The target is a MarR family transcriptional regulator from Pseudomonadota: MTYSIQRIYQYTGQKPAIFIDRLWPRGIRKEVMTDISWMKDIAPSTELRKWFHADKTQRYAEFCQRYQLELSTPEQLKHLNDIRQLQQENGTLILLTAAKEPEHSHVPVLIQALNQL

The starting binder is a 125-residue nanobody: DVQLVESGGGLVQPGGSLRLSCAASGFTSSFARMGWFRQAPGKEREFIGAINLISDKIYYAVSEKGRFTISRDNSKNTLYLQMNSLRPEDTAVYYCAASQRVAGRELRPGDVDYWGQGTLVTVSS

A model of the two together, with the target as the first chain:
Amino acid sequence: MTYSIQRIYQYTGQKPAIFIDRLWPRGIRKEVMTDISWMKDIAPSTELRKWFHADKTQRYAEFCQRYQLELSTPEQLKHLNDIRQLQQENGTLILLTAAKEPEHSHVPVLIQALNQL
Amino acid sequence: DVQLVESGGGLVQPGGSLRLSCAASGFTSSFARMGWFRQAPGKEREFIGAINLISDKIYYAVSEKGRFTISRDNSKNTLYLQMNSLRPEDTAVYYCAASQRVAGRELRPGDVDYWGQGTLVTVSS
Repeated sequence: MTYSIQRIYQYTGQKPAIFIDRLWPRGIRKEVMTDISWMKDIAPSTELRKWFHADKTQRYAEFCQRYQLELSTPEQLKHLNDIRQLQQENGTLILLTAAKEPEHSHVPVLIQALNQL
Repeated sequence: DVQLVESGGGLVQPGGSLRLSCAASGFTSSFARMGWFRQAPGKEREFIGAINLISDKIYYAVSEKGRFTISRDNSKNTLYLQMNSLRPEDTAVYYCAASQRVAGRELRPGDVDYWGQGTLVTVSS
């Protein structure tokens, strides 16, 4: 498996791993986060995240389309290429998220973008 | 603001050892790689080695002959360069460097986002 998904709350320190949410994960201590590499800039923009969270059930399909467009910018493509190279150098990469349901979060869109590079 | 401050430089006799330290202040989870460079008088900066903080993998310059060892403390606020069997040609200003680029073996100057001020190492009889 090229990329694996794990909730940060179940993370036991296996490397390599990156945290891919924009916000600090609720309930995680600073000492724990210091040991986790945080690529917050790859996450959905603050504006998009706020819009999505106002009605997650009805907005998910459009959220995915808008996040996919955000990932197509030159800046985000640079981050995507860096992440893909990191995975290639190590043969695996754990993507950490605080999302309760990663399958209905930004994570599937991010993985699709990484696989289509 | 992020700062990198090197220490541990000085005068040492040939065959001696030094351990350089790089203290990062304002250091955040945004650093992905850290490493060491050196610059001898009249020469360009030369990559010595780097650690990828995400994978814990350490990469040394192809020219490195095994006399130098990179390590860091568990807090990840301090990077070390242990230099053994020092020679006069090791005389240089040694620089700590950090990059937000998450991948790559060698750390190239163009990939460096933060440089330290440098610490002078002089190896002389």

The site combines a target helix carrying Asp82, Gln85, Leu86, Glu89 and Asn90 with two neighbouring stretches, Lys15 to Ile18 and Thr34 to Met39. The binder's CDR3 lies against the helix, while its CDR2 reaches from the helix to target Lys15. Residues are numbered sequentially along each chain, not by an antibody scheme. All structures and outcomes here are computed predictions that have not been checked by experiment.

## Mutant 1: S29L

Binder Ser29, in CDR1, lightly touches target Met33, Ile36, Ser37 and Trp38. Per the model, S29L probably lowers affinity, so serine stays. The mutant has no reliable pose; leucine may be too long to fit so close to this loop.

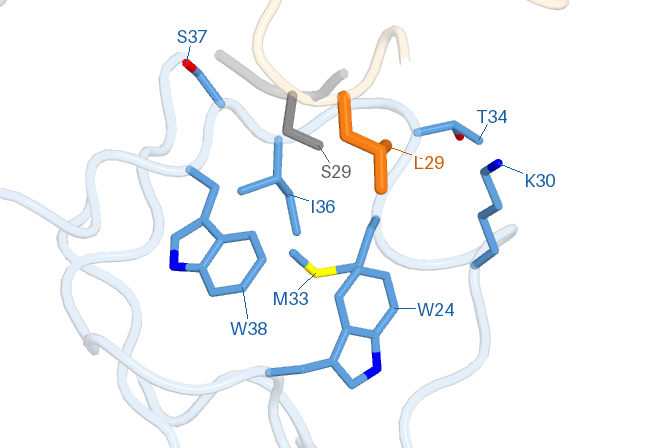
S29L near target Trp24, Met33, Ser37 and Trp38, with the old side chain gray, the new one orange and target residues blue. The close-ups each come from a single predicted structure, whose polar contacts are dashed; some don't hold up in repeat predictions, and the text doesn't count them.

## Mutant 2: G104H

Binder Gly104, in CDR3, hydrogen-bonds through its backbone to target Glu89. With G104H introduced, predicted affinity falls sharply, and the mutation is dropped. The model cannot place this binder with confidence. A backbone so near the helix may leave little room for a side chain.

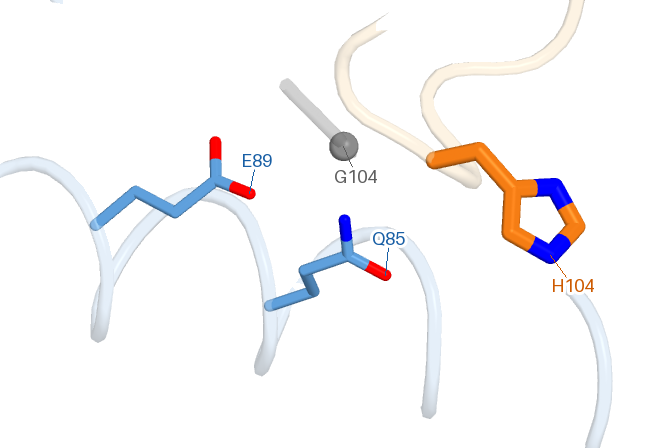
G104H beside target Gln85 and Glu89.

## Mutant 3: S30N and I54N

Binder Ser30 grazes target Trp38, while Ile54, in CDR2, rests against target Pro16, Ile18, Ser37 and Leu86. The binding prediction for the pair is a large loss, and neither is kept. No dependable pose emerges. A polar amide on a mostly hydrophobic patch is a plausible cause, though the two effects cannot be separated.

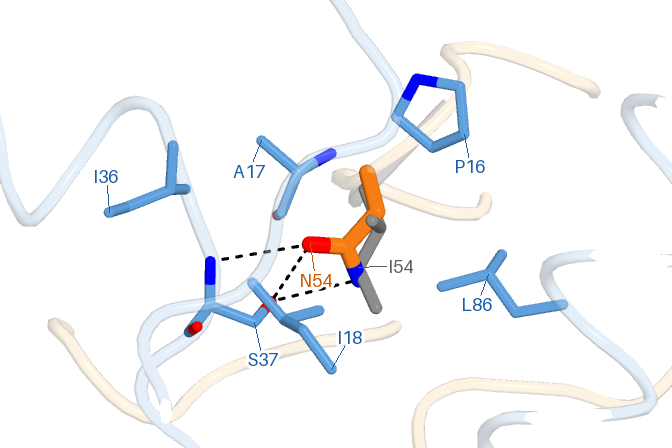
I54N among target Pro16, Ile18, Ser37 and Leu86.

## Mutant 4: K57R and A103T

Binder Lys57, in CDR2, hydrogen-bonds to target Asn90 and the Glu89 backbone; Ala103, in CDR3, sits against target Gln85 and Leu86. When K57R and A103T are introduced, the modelled complex is much weaker, so the starting design stands. The new contacts are uncertain, but either larger side chain could crowd the helix.

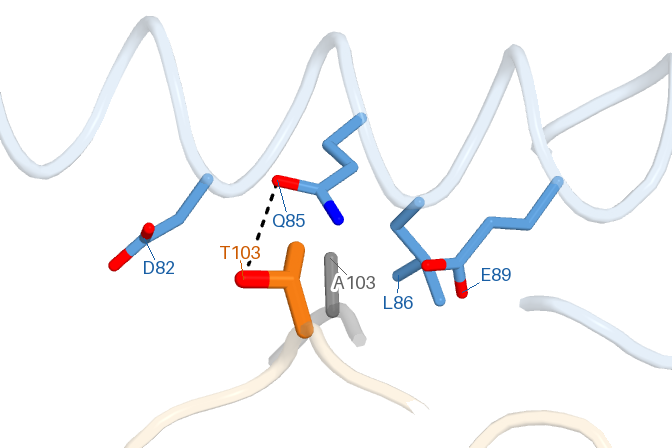
A103T beside target Asp82, Gln85, Leu86 and Glu89.

## Mutant 5: R105Y

Binder Arg105, in CDR3, makes only glancing contact with target Glu89. Given R105Y, the mutant is expected to bind better than the starting design, and it becomes the best design so far. Tyrosine lies against Glu89, suggesting that a flat ring covering the glutamate is worth more here than a loosely placed opposite charge.

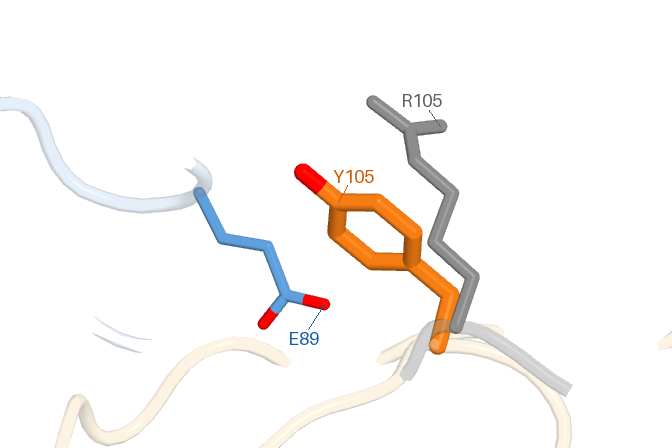
R105Y beside target Glu89.

## Mutant 6: S29T and V102T

Binder Ser29 now shares a backbone-to-backbone hydrogen bond with target Trp38. Val102, in CDR3, nestles among target Met39, Asp82 and Leu86, its backbone bonding to Asp82. Per the model, S29T with V102T probably lowers affinity greatly, and the pair is dropped. No trustworthy pose results. Burying a hydroxyl at position 102 may be costly, although this mutant does not isolate that effect.

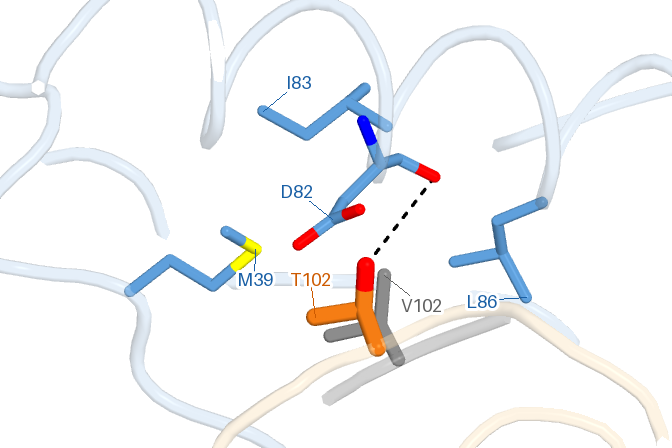
V102T among target Met39, Asp82, Ile83 and Leu86.

## Mutant 7: S55N and R101T

Binder Ser55 (CDR2) and Arg101 (CDR3) just brush target Asn90 and Asp82, respectively. With S55N and R101T introduced, computed affinity drops steeply, and both are discarded. The pose is uncertain, and such light contacts explain little, though losing a positive charge near Asp82 may contribute.

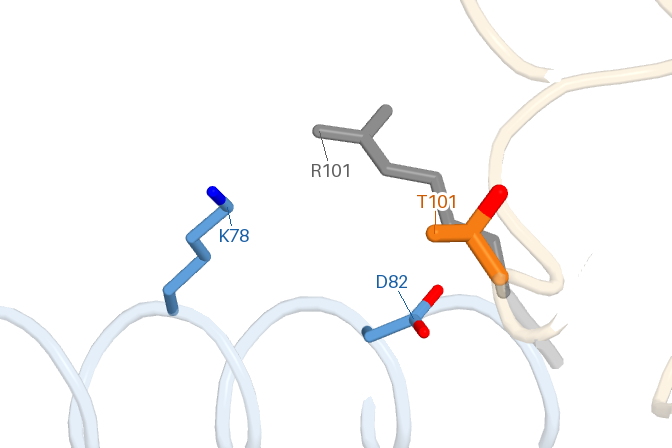
R101T laid onto the earlier design's pose, near target Lys78 and Asp82.

## Mutant 8: S55L and K57R

Binder Ser55 skims target Asn90, while binder Lys57 hydrogen-bonds to that residue and the target Glu89 backbone. The prediction for S55L with K57R is a large loss of binding, so neither is kept. The model settles on no clear pose. Both mutants containing K57R fare badly, which casts suspicion on arginine without proving it responsible.

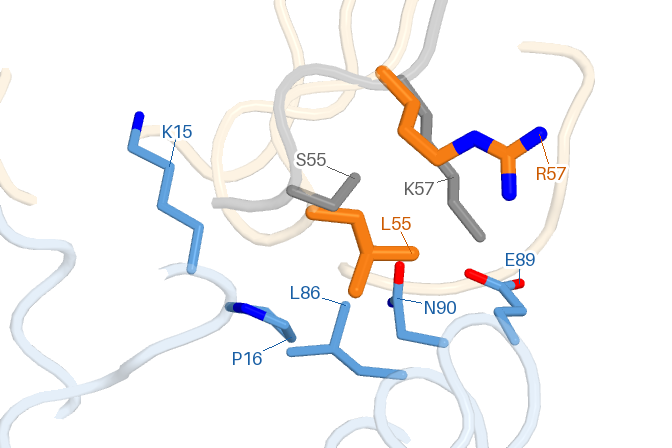
S55L and K57R laid onto the earlier design's pose, near target Pro16, Glu89 and Asn90.

## Mutant 9: T28I and Y105F

Binder Thr28, in CDR1, has no consistent target contact, while binder Tyr105 covers target Glu89. When T28I and Y105F are introduced, the predicted complex is far weaker, and the pair is dropped. The new contacts are unresolved. The tyrosine hydroxyl may matter, or isoleucine may disturb CDR1.

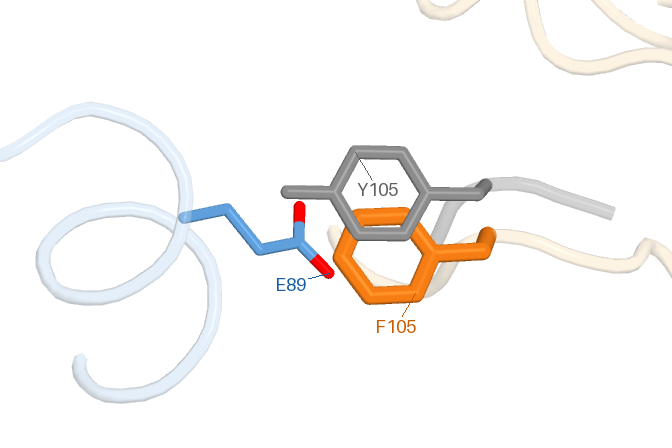
Y105F beside target Glu89.

## Mutant 10: S55T and R108L

Binder Ser55 only grazes target Asn90, and Arg108, in CDR3, makes no lasting contact. Given S55T and R108L, the mutant is expected to surpass the best design so far in binding, and both are carried forward.

Thr55 lightly touches target Pro16, Leu86 and Asn90, while Leu108 stays off the interface. Binder Arg101 settles against target Asp82, but two hydrogen bonds disappear, from binder Leu53 to target Lys15 and from binder Lys57 to target Glu89. Threonine's added methyl may fill a small gap, though these mixed changes do not clearly explain the gain.

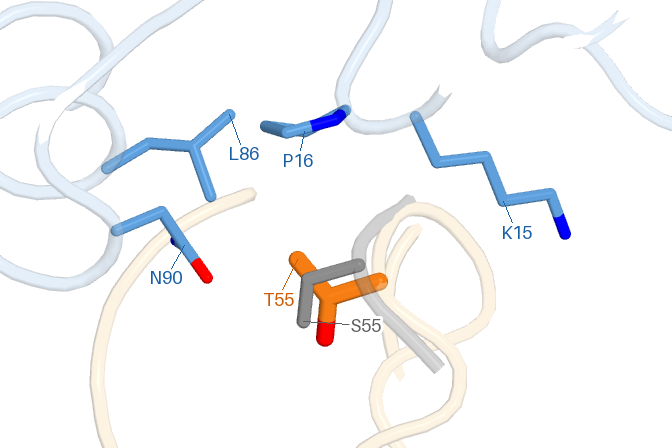
S55T near target Lys15, Pro16, Leu86 and Asn90.

## Mutant 11: V102I

Binder Val102 fits between target Met39, Asp82 and Leu86. Per the model, V102I probably leaves affinity about the same, so valine stays. Isoleucine preserves those contacts and the backbone bond to Asp82, and also reaches target Ile83. The pocket seems to tolerate an extra carbon without rewarding it.

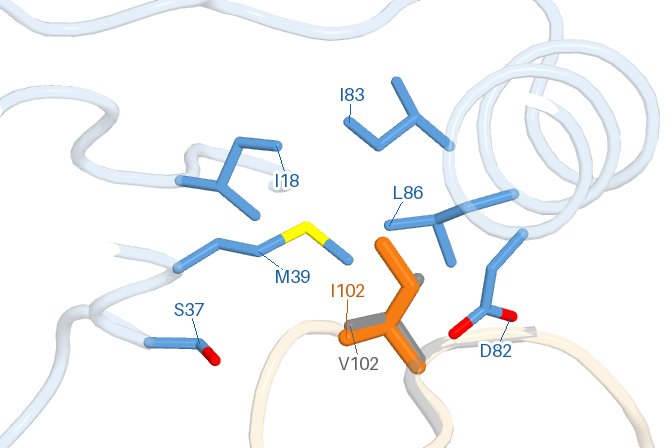
V102I among target Met39, Asp82, Ile83 and Leu86.

## Mutant 12: F27S and Y105F

Binder Phe27, in CDR1, leans on target Trp38, and binder Tyr105 on target Glu89. With F27S and Y105F introduced, predicted affinity falls, and neither is kept. Ser27 loses steady contact, whereas Phe105 still covers Glu89 and framework Lys76 gains a hydrogen bond to the target Thr34 backbone. Lost aromatic packing on Trp38 is a likely cost, but the missing tyrosine hydroxyl could also contribute.

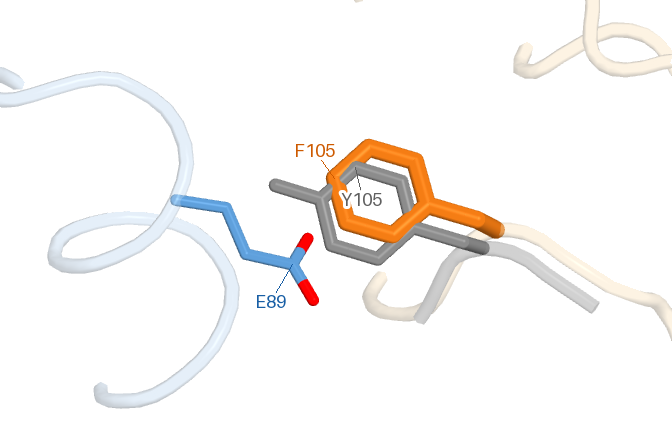
Y105F next to target Glu89.

## Mutant 13: A32Q and V102K

Binder Ala32, in CDR1, brushes target Ser37, and binder Val102 occupies the pocket by target Met39 and Leu86. The computed result for A32Q with V102K is a large loss of binding, and both are discarded. No reliable pose is found. Burying lysine's charge probably costs more than nearby target Asp82 can repay, and glutamine may add crowding.

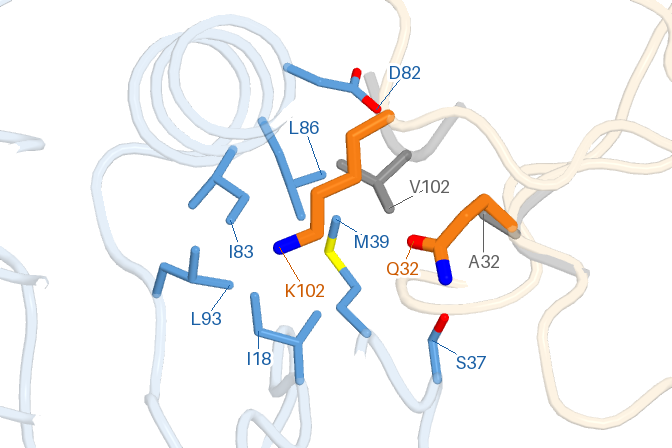
V102K and A32Q laid onto the earlier design's pose, near target Ser37, Met39, Asp82 and Leu86.

## Mutant 14: S29T and F31I

Binder Ser29 pairs its backbone with that of target Trp38, and its CDR1 neighbour Phe31 just reaches target Ser37. When S29T and F31I are introduced, the modelled complex is tighter, making this the best design so far.

Thr29 keeps the backbone bond and adds packing against target Trp24 and Trp38, while Ile31 has no steady contact. Framework Arg72 gains a salt bridge to target Asp35, and binder Ile54 loses its packing on target Ile18 and Leu86. Threonine plausibly reaches the tryptophans without leucine's bulk, although F31I may share the credit. The result also points to V102T as the likelier problem in mutant 6.

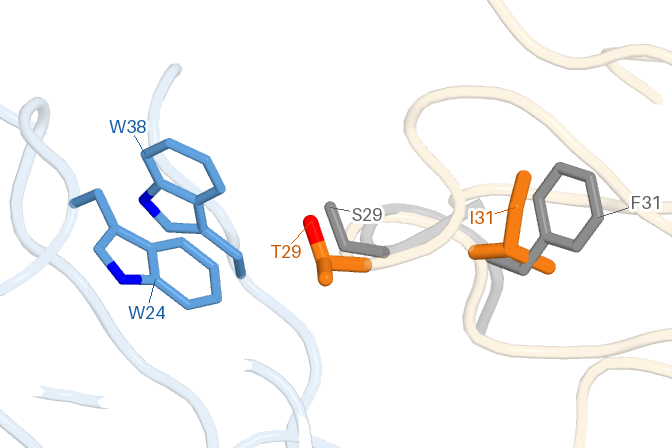
S29T and F31I with target Trp24 and Trp38.

## Mutant 15: K57T and V102F

Binder Lys57 hydrogen-bonds to target Asn90, and binder Val102 contacts target Met39, Asp82 and Leu86. Given K57T and V102F, binding is expected to fall far short of the best design so far, and the pair is dropped.

Thr57 loses the hydrogen bond. Phe102 keeps its backbone bond but trades packing on Asp82 for target Ile18 and Ser37. Binder Ile54 regains target Ile18 and Leu86, while binder Thr29 loses target Trp24. The ring may shift the whole binder, though the lost Asn90 bond could matter as much.

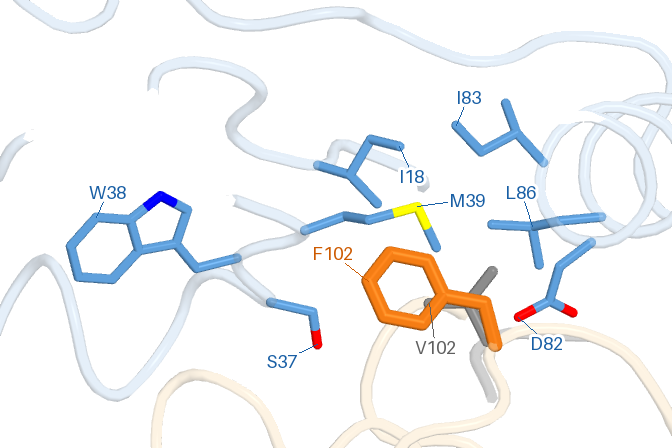
V102F among target Ile18, Ser37, Met39, Asp82 and Leu86.

## Mutant 16: D56F and G104S

Binder Asp56, in CDR2, forms a salt bridge with target Lys15 but lies near the like-charged target Asp35. The backbone of binder Gly104 bonds to target Glu89. Per the model, D56F with G104S probably weakens binding greatly, so neither is kept. The pose is uncertain. Phenylalanine cannot form the salt bridge, and serine may strain a turn suited to glycine.

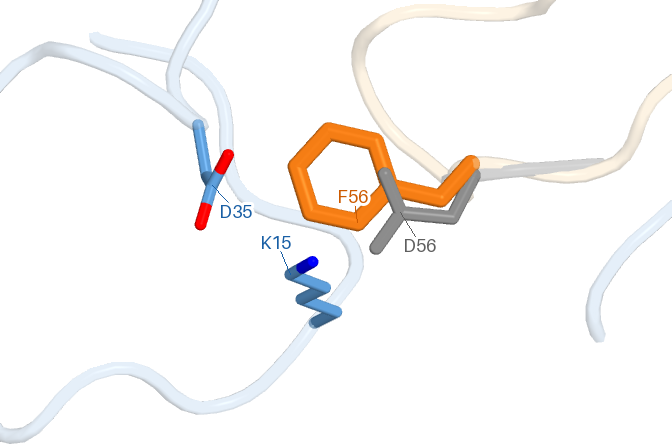
D56F laid onto the earlier design's pose, near target Lys15 and Asp35.

## The final design and what the target favors

The best design overall carries S29T, F31I, S55T, R105Y and R108L: DVQLVESGGGLVQPGGSLRLSCAASGFTTSIARMGWFRQAPGKEREFIGAINLITDKIYYAVSEKGRFTISRDNSKNTLYLQMNSLRPEDTAVYYCAASQRVAGYELLPGDVDYWGQGTLVTVSS

It is predicted to bind far better than the starting design, with moderate confidence in the modelled interface.

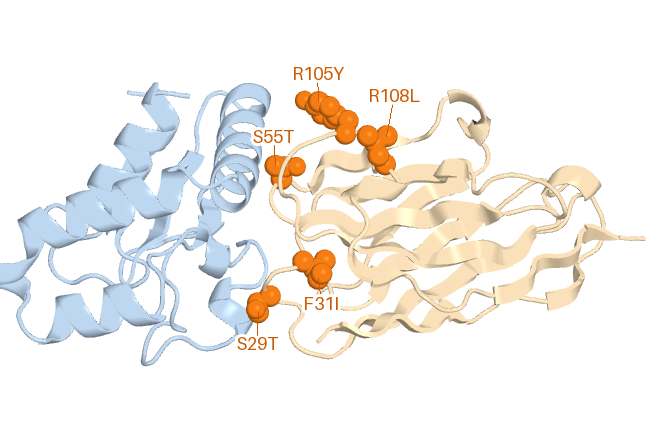
The whole final complex, with the target pale blue, the binder pale orange and side chains that differ from the start as orange spheres.

Along the target helix, the predictions favor a close-fitting CDR3, with valine or isoleucine at binder position 102, small residues at 103 and 104 (alanine and glycine), and tyrosine at 105. Together these cover target Met39 and Leu86 and make backbone hydrogen bonds to target Asp82 and Glu89, with binder Arg101 also resting on Asp82.

Elsewhere on the binder, they favor an aromatic Phe27 and a compact Thr29 near target Trp38, and a hydrophobic Ile54 and a small Thr55 near target Pro16. Charged binder residues complete the interface: Asp56 pairs with target Lys15, Lys57 with target Asn90, and Arg72 and Lys76 with target Asp35.

The predictions disfavor polar, charged or aromatic residues at binder position 102, leucine at 29, a polar residue at 54, and replacing Lys57 or Gly104. Much of this evidence comes from paired mutations, so most preferences at individual positions remain inferences.